Q: The target is large ribosomal subunit protein bL12: AITKEDILEAVGSLTVMELNDLVKAFEEKFGVSAAAVAVAGPAGAGAADAEEKTEFDVVLASAGDQKVGVIKVVRAITGLGLKEAKDIVDGAPKTIKEGVSKAEAEDIQKQLEEAGAKVEIK

The starting design is a 93-residue minibinder: SPPPLPASAAADPKANKNGYVAVLVEYENAEVHFDADFIIPVSPKKRTFVMTRTVRARLKKGGKYRSYRVTVTLRASKDGKTYSPTAVVRRLN

Computed backbone of the complex, before any changes:
């Protein structure tokens, strides 16, 4: 089988340590001991599973000492009014965006961290 | 002479190293919606700090402007280390 031979070729180029790591990653991905998938050549496989999430949540972990600056950024990101944005900032930790791209999440993180906040992307 | 009306305000809880507290005010009613920024000097000698500014806001209808006097009051906490804002507005025209 053409796919099987491609996999075998890739596995054959791995060191023993690399193969062992591959097998462990494979087992975690499928939740079972599925050695056949370990030959699949997962070096580039980031297959849209947990390793390659496409949607991210941005959590405001802490506002820091510059609350007004953080509130302004939250208002710009969310479009909310001052009262709602203040409530979010005062209620940290709080999720401020859900289901955004990695690039968008990182941009939001950068803006908030520049304003003095602590931010987590999940 | 209408009474002052409450506005939304948020402030940094502590003064910065130069002795200022940043405050953001937002006011909205059926006719206007505006923001105002304040940088208010504070000191340990006083527990209440007041700053007033005039804001011109464009009416939502008609394109004319309305002037508001915006007054922010900061009050220091009992221990003097944090500050809480209140804000009121008064229509001028």
């Amino acid at each position: 089988a053409i796919t099987k031979e491609d996999i075998l070729e890739a596995v054959g180029s791995l060191t023993v340590m690399e193969l062992n790591d591959l097998v462990k990653a494979f087992e975690e991905k499928f939740g079972v001991s599925a050695a056949a998938v370990a030959v699949a050549g997962p070096a580039g496989a980031g297959a849209a599973d947990a390793e390659e999430k496409t949607e991210f949540d941005v959590v405001l972990a802490s506002a820091g000492d510059q609350k007004v600056g953080v509130i302004k950024v939250v208002r710009a990101i969310t479009g909310l009014g001052l009262k709602e944005a203040k409530d979010i900032v005062d209620g940290a930790p709080k999720t401020i965006k859900e289901g955004v791209s990695k690039a968008e999440a990182e941009d939001i993180q950068k803006q908030l961290e520049e304003a003095g906040a602590k931010v987590e992307i999940k | 002479s209408p009474p002052p009306l409450p506005a939304s305000a948020a402030a940094d809880p502590k003064a910065n190293k130069n002795g200022y507290v940043a405050v953001l005010v937002e006011y909205e009613n059926a006719e206007v919606h505006f923001d105002a920024d304040f940088i208010i000097p504070v000191s340990p000698k006083k527990r209440t700090f007041v700053m007033t500014r005039t804001v011109r806001a464009r009416l939502k209808k008609g394109g004319k402007y309305r002037s508001y006097r915006v007054t922010v009051t900061l009050r220091a906490s009992k221990d003097g280390k944090t500050y809480s804002p209140t804000a009121v507005v008064r229509r001028l025209n």

How does it sit?

A: Its strands lie against the target's helices. Binder Ser8, Ala10, Ala22 and Leu24 cover a patch formed by target Val68, Lys72, Leu82 and Lys86. Binder Asp12 and Glu26 hydrogen-bond to the target's backbone, while Glu26, Asp35 and Asp37 form salt bridges. All structures and outcomes here are computed predictions, untested by experiment.

Q: Binder Ala11 grazes target Lys67 and Val68, and binder Val23 grazes Val68. How does binding shift, if at all, with A11F/V23G?

A: Predicted binding shifts sharply downward, with no reliable placement. Phenylalanine may crowd the interface, or glycine may loosen its strand.

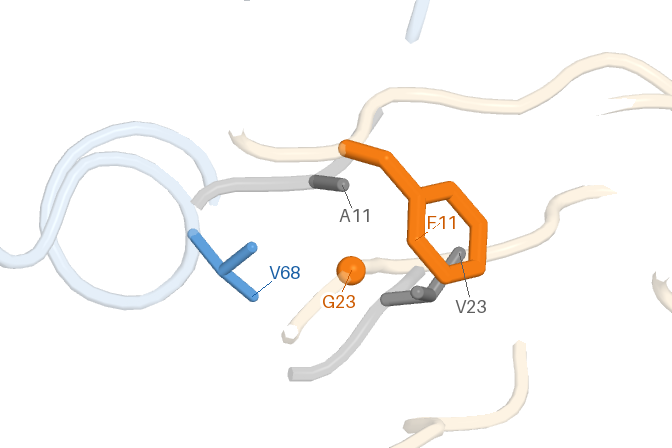
A11F/V23G near Val68, with old side chains gray, new ones orange and target residues blue. Each close-up shows one of several predicted models, with close polar atoms joined by dashes; the discussion ignores those that don't recur across predictions.

Q: Binder Ala22 rests on target Val68, and binder Leu24 on target Lys72 and Leu82. Does A22P/L24I give better affinity than the current lead?

A: No, predicted affinity is about equal, so the lead stays. Those contacts persist and Ile24 also reaches target Val68, suggesting comparable nonpolar packing.

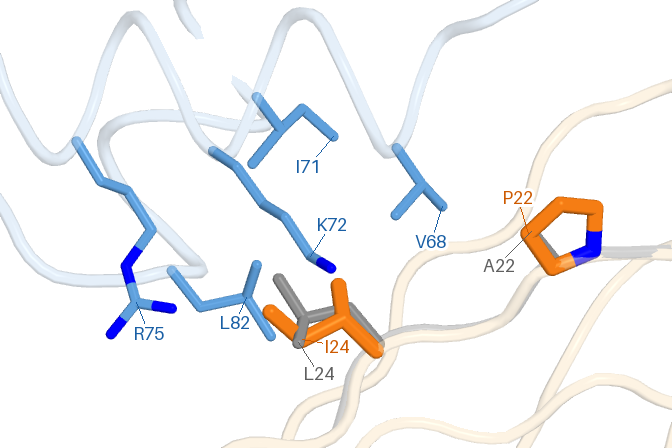
A22P/L24I beside target Val68, Lys72 and Leu82.

Q: Binder Glu26 pairs with target Arg75, touches Gly81 and Leu82, and hydrogen-bonds to Leu82's backbone. Would replacing it alongside Ala11 and Leu24, in A11E/L24V/E26N, make the binder better?

A: Probably not; it looks far worse, with no dependable bound arrangement. Shorter, neutral asparagine would forfeit the salt bridge, though any of the changes could be responsible.

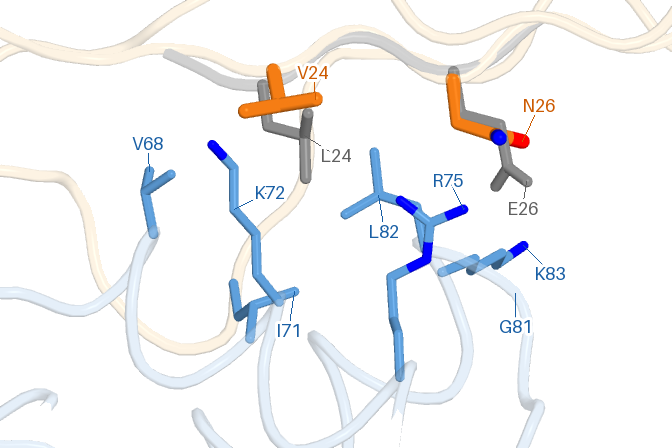
L24V/E26N overlaid on the earlier pose, near target Arg75 and Leu82.

Q: Binder Ala10 sits against target Lys86. Does A10M/E26S, which also replaces Arg75's partner Glu26, strengthen binding?

A: No, predicted binding gets much weaker, and the contacts are uncertain. Serine probably cannot match glutamate's reach, and methionine may be too bulky.

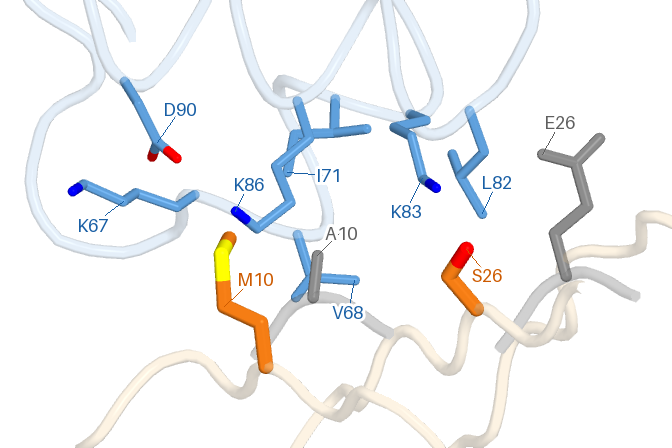
A10M/E26S near target Leu82 and Lys86.

Q: Binder Val25 skims target Leu82, as Ala11 skims target Lys67 and Val68. With A11G/V25Q, would the complex be more or less stable?

A: Far less stable in the prediction, without a clear docking position. Both substitutions may weaken the strands supporting the binding face.

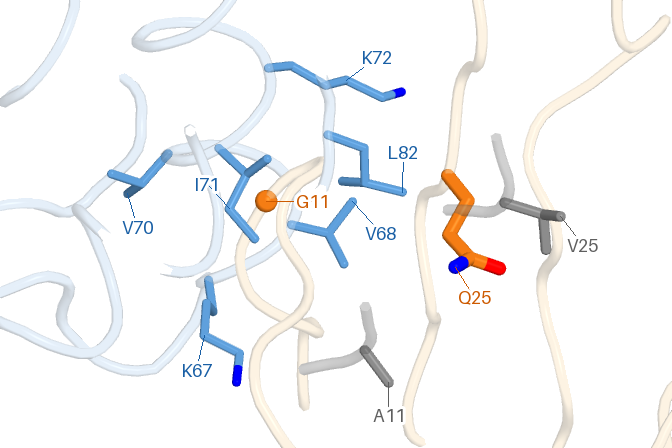
A11G/V25Q overlaid on the earlier pose, near target Val68 and Leu82.

Q: Binder Ser8 touches target Leu82, while binder Thr73 has no steady target contact. How does binding shift with S8V/T73I?

A: Predicted binding shifts upward, making this the current lead. Val8 meets target Leu82 and Lys83; Ile73 stays off the interface. Valine suits a strand and plausibly covers leucine and lysine's hydrocarbon stem better, but this step isolates neither change.

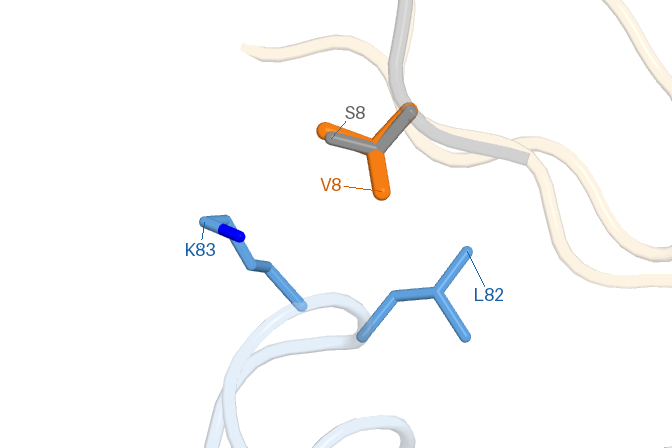
S8V beside target Leu82 and Lys83.

Q: Binder Asp12 touches target Gln66 and Val68 and hydrogen-bonds to the backbone of Lys67 and Val68. Binder Ala9 brushes target Leu82 and Lys86, where Ala10 also rests. Does A9I/A10G/D12I improve affinity over the current lead?

A: No, predicted affinity is far poorer, with no trustworthy pose. Isoleucine's side chain cannot make aspartate's hydrogen bonds, although the alanine replacements may also hurt.

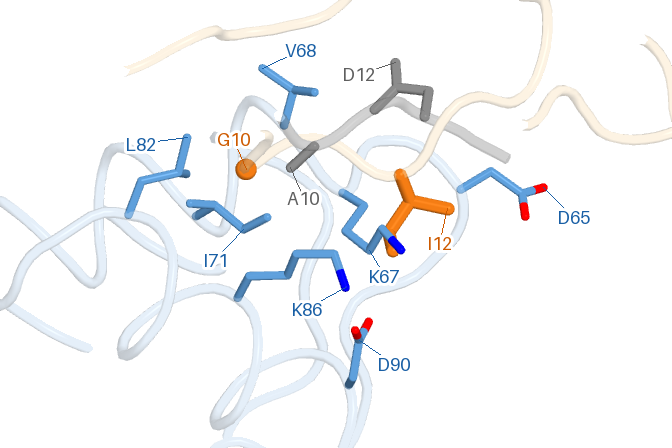
A10G/D12I overlaid on the earlier pose, near target Lys67, Val68 and Lys86.

Q: Binder Val23 only brushes target Val68. Would V23I make the binder better?

A: Probably not; it looks far worse. Ile23 still brushes Val68, but the binder shifts and its Ala22 loses contact with that residue. The extra bulk may disturb how the strand sits.

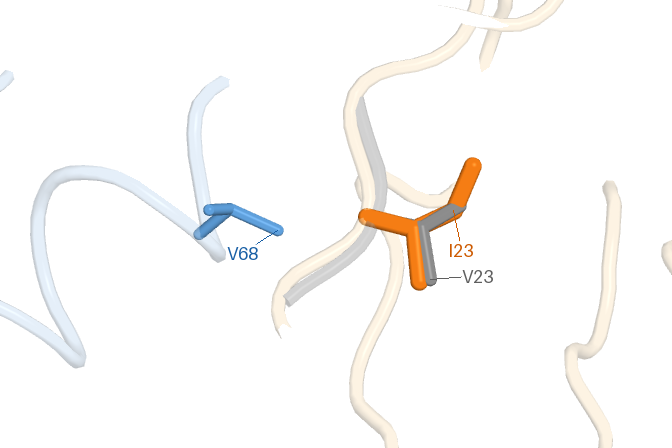
V23I beside target Val68.

Q: Binder Asp37 forms a salt bridge with target Lys72. Does A9L/L24V/D37Y, which also alters side chains near target Leu82, strengthen binding?

A: No, modelled binding gets much weaker, and no convincing complex emerges. Tyrosine removes the charge pairing, a plausible cost that cannot be separated from the other changes.

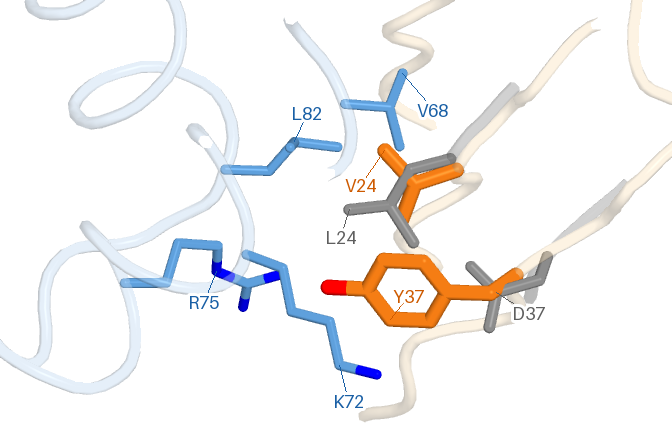
L24V/D37Y near target Lys72, Arg75 and Leu82.

Q: Binder Asp12 holds the target backbone at Lys67 and Val68. With D12N alone, would the complex be more or less stable?

A: It is predicted to be far less stable, with its placement unresolved. Asparagine is similar in size but neutral, so this site probably needs a carboxylate to accept hydrogen bonds from backbone NH groups.

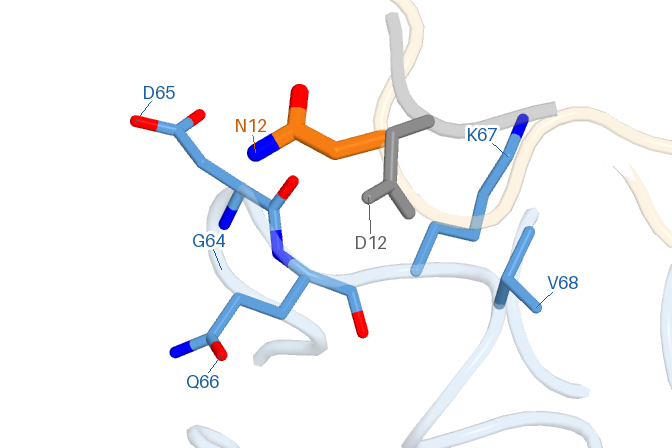
D12N overlaid on the earlier pose, near target Gln66, Lys67 and Val68.

Q: Binder Glu26 engages target Arg75, Gly81 and Leu82, while binder His33 hardly reaches Arg75. How does binding shift with E26I/H33E?

A: Predicted binding shifts downward. Ile26 touches Leu82, and Glu33 takes over the salt bridge, packing and backbone hydrogen bond. Binder Val8, Pro13 and Leu24 gain contacts with target Lys86, Asp65 and Val68, respectively. However, Val8 and Leu24 leave Leu82, and binder Asp35 loses Arg75. Relocating the acid apparently costs more than it returns.

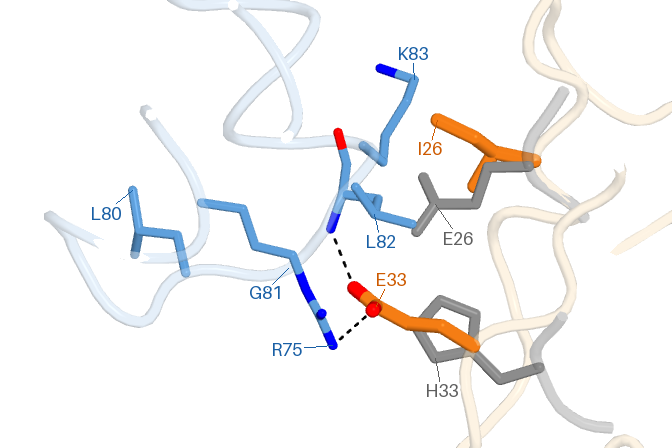
E26I/H33E near target Arg75, Gly81 and Leu82, with the old binder overlaid on the new pose.

Q: Binder Asp12 bonds to the target backbone, and Val23 lightly touches target Val68. Does D12N/V23Y give better affinity than the current lead?

A: No, computed affinity is far poorer, and the contacts cannot be assigned. D12N alone already does comparable harm, so tyrosine's effect is unclear.

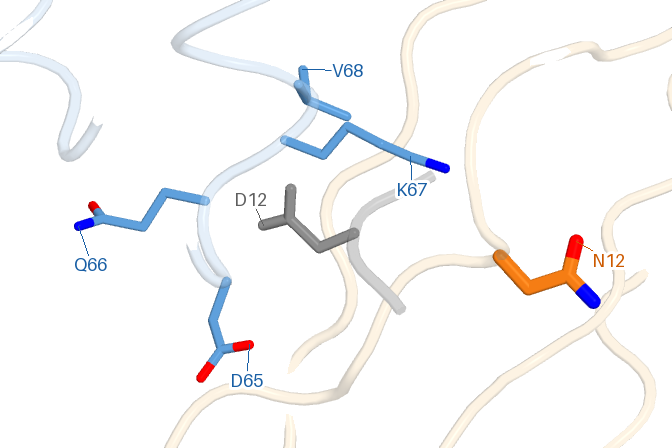
D12N overlaid on the earlier pose, beside target Asp65 through Val68.

Q: Binder Ala9 makes only glancing contact with target Leu82 and Lys86. Would A9N make the binder better?

A: Probably not; it looks far worse and lacks a reliable pose. Such light contacts don't explain the loss, though a larger polar group may fit this strand poorly.

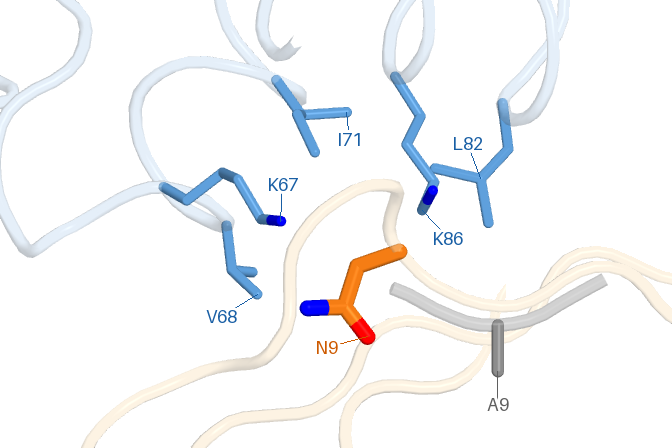
A9N overlaid on the earlier pose, near target Leu82 and Lys86.

Q: Binder Ala22 lies against target Val68. Does A22P alone strengthen binding?

A: Yes, it strengthens predicted binding and joins the current lead. Pro22 keeps the same partner, so its ring may fit more snugly or stiffen the backbone. In the earlier neutral step, L24I may have offset the benefit, but that design also lacked S8V/T73I.

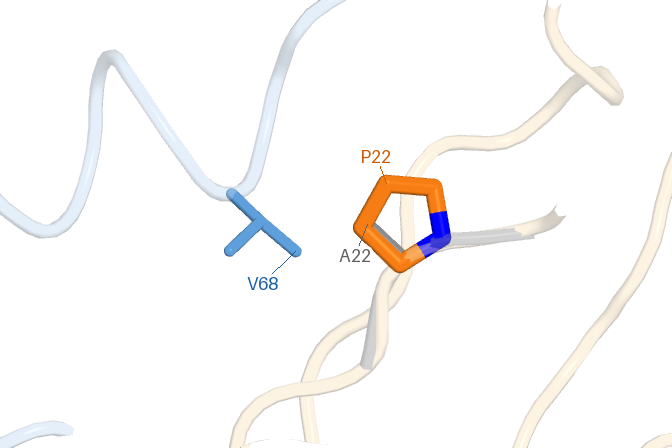
A22P beside target Val68.

Q: Binder Ala10 touches target Lys86, and Ala11 skims target Lys67 and Val68. With A10L/A11V, would the complex be more or less stable?

A: Much less stable, by prediction, with no well-defined binding position. Larger side chains may hold this strand away from the helices.

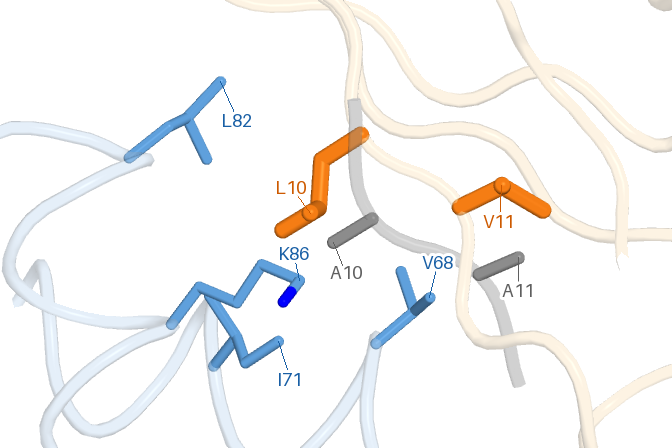
A10L/A11V near target Val68, Ile71 and Lys86.

Q: Binder Leu5, Glu31 and Ile39 make no lasting target contact. How does binding shift with L5E/E31D/I39R?

A: Predicted binding shifts upward, and all three enter the current lead. The new residues make no steady target contact either, so contacts don't explain the gain. Swapping nonpolar side chains for charged ones might favor the binder's own fold.

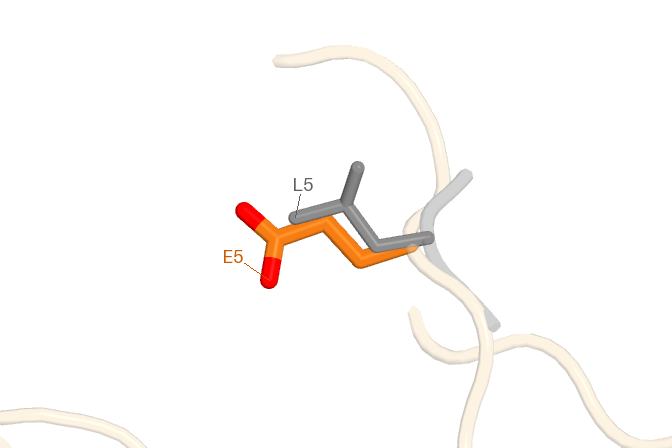
L5E, with no target residue close enough to draw.

Q: Binder Ala10 rests on target Lys86, binder Lys14 grazes target Asp65, and binder Tyr27 has no steady target partner. Does A10L/K14D/Y27F improve affinity over the current lead?

A: No, expected affinity is far poorer, with no credible placement. Leucine may crowd the interface, and Asp14 may repel target Asp65.

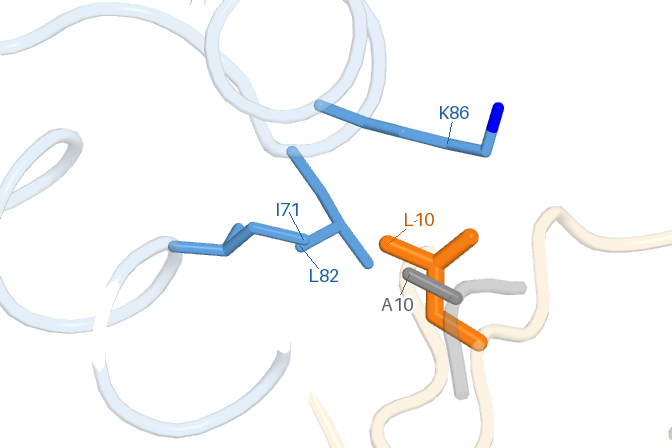
A10L near target Ile71, Leu82 and Lys86.

Q: Which design comes out best overall?

A: The one carrying L5E/S8V/A22P/E31D/I39R/T73I: SPPPEPAVAAADPKANKNGYVPVLVEYENADVHFDADFRIPVSPKKRTFVMTRTVRARLKKGGKYRSYRVTVILRASKDGKTYSPTAVVRRLN

It is predicted to bind far better than the start, with a confidently modelled interface.

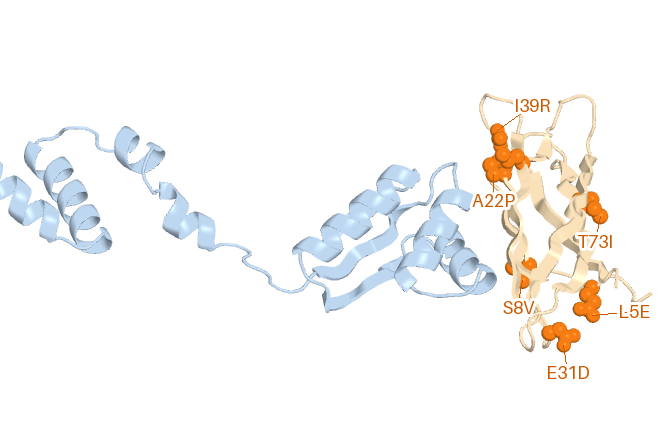
The final complex, with the target pale blue, the binder pale orange and changed side chains as orange spheres.

Q: What does this target want from a binder?

A: The predictions favor acidic anchors around a compact nonpolar patch. Binder Asp12, the best-supported anchor, bonds to the target backbone at Lys67 and Val68. Binder Glu26 bonds to target Leu82's backbone and shares target Arg75 with binder Asp35, while binder Asp37 pairs with target Lys72.

For packing, they favor binder Pro22 on target Val68, Leu24 on target Lys72 and Leu82, probably Val8 on target Leu82 and Lys83, and a small Ala10 against target Lys86. They argue against neutralizing Asp12, relocating the Glu26 acid, or enlarging Val23. Keeping alanine at binder positions 9 to 11 also looks safest, although most of that evidence comes from combined changes.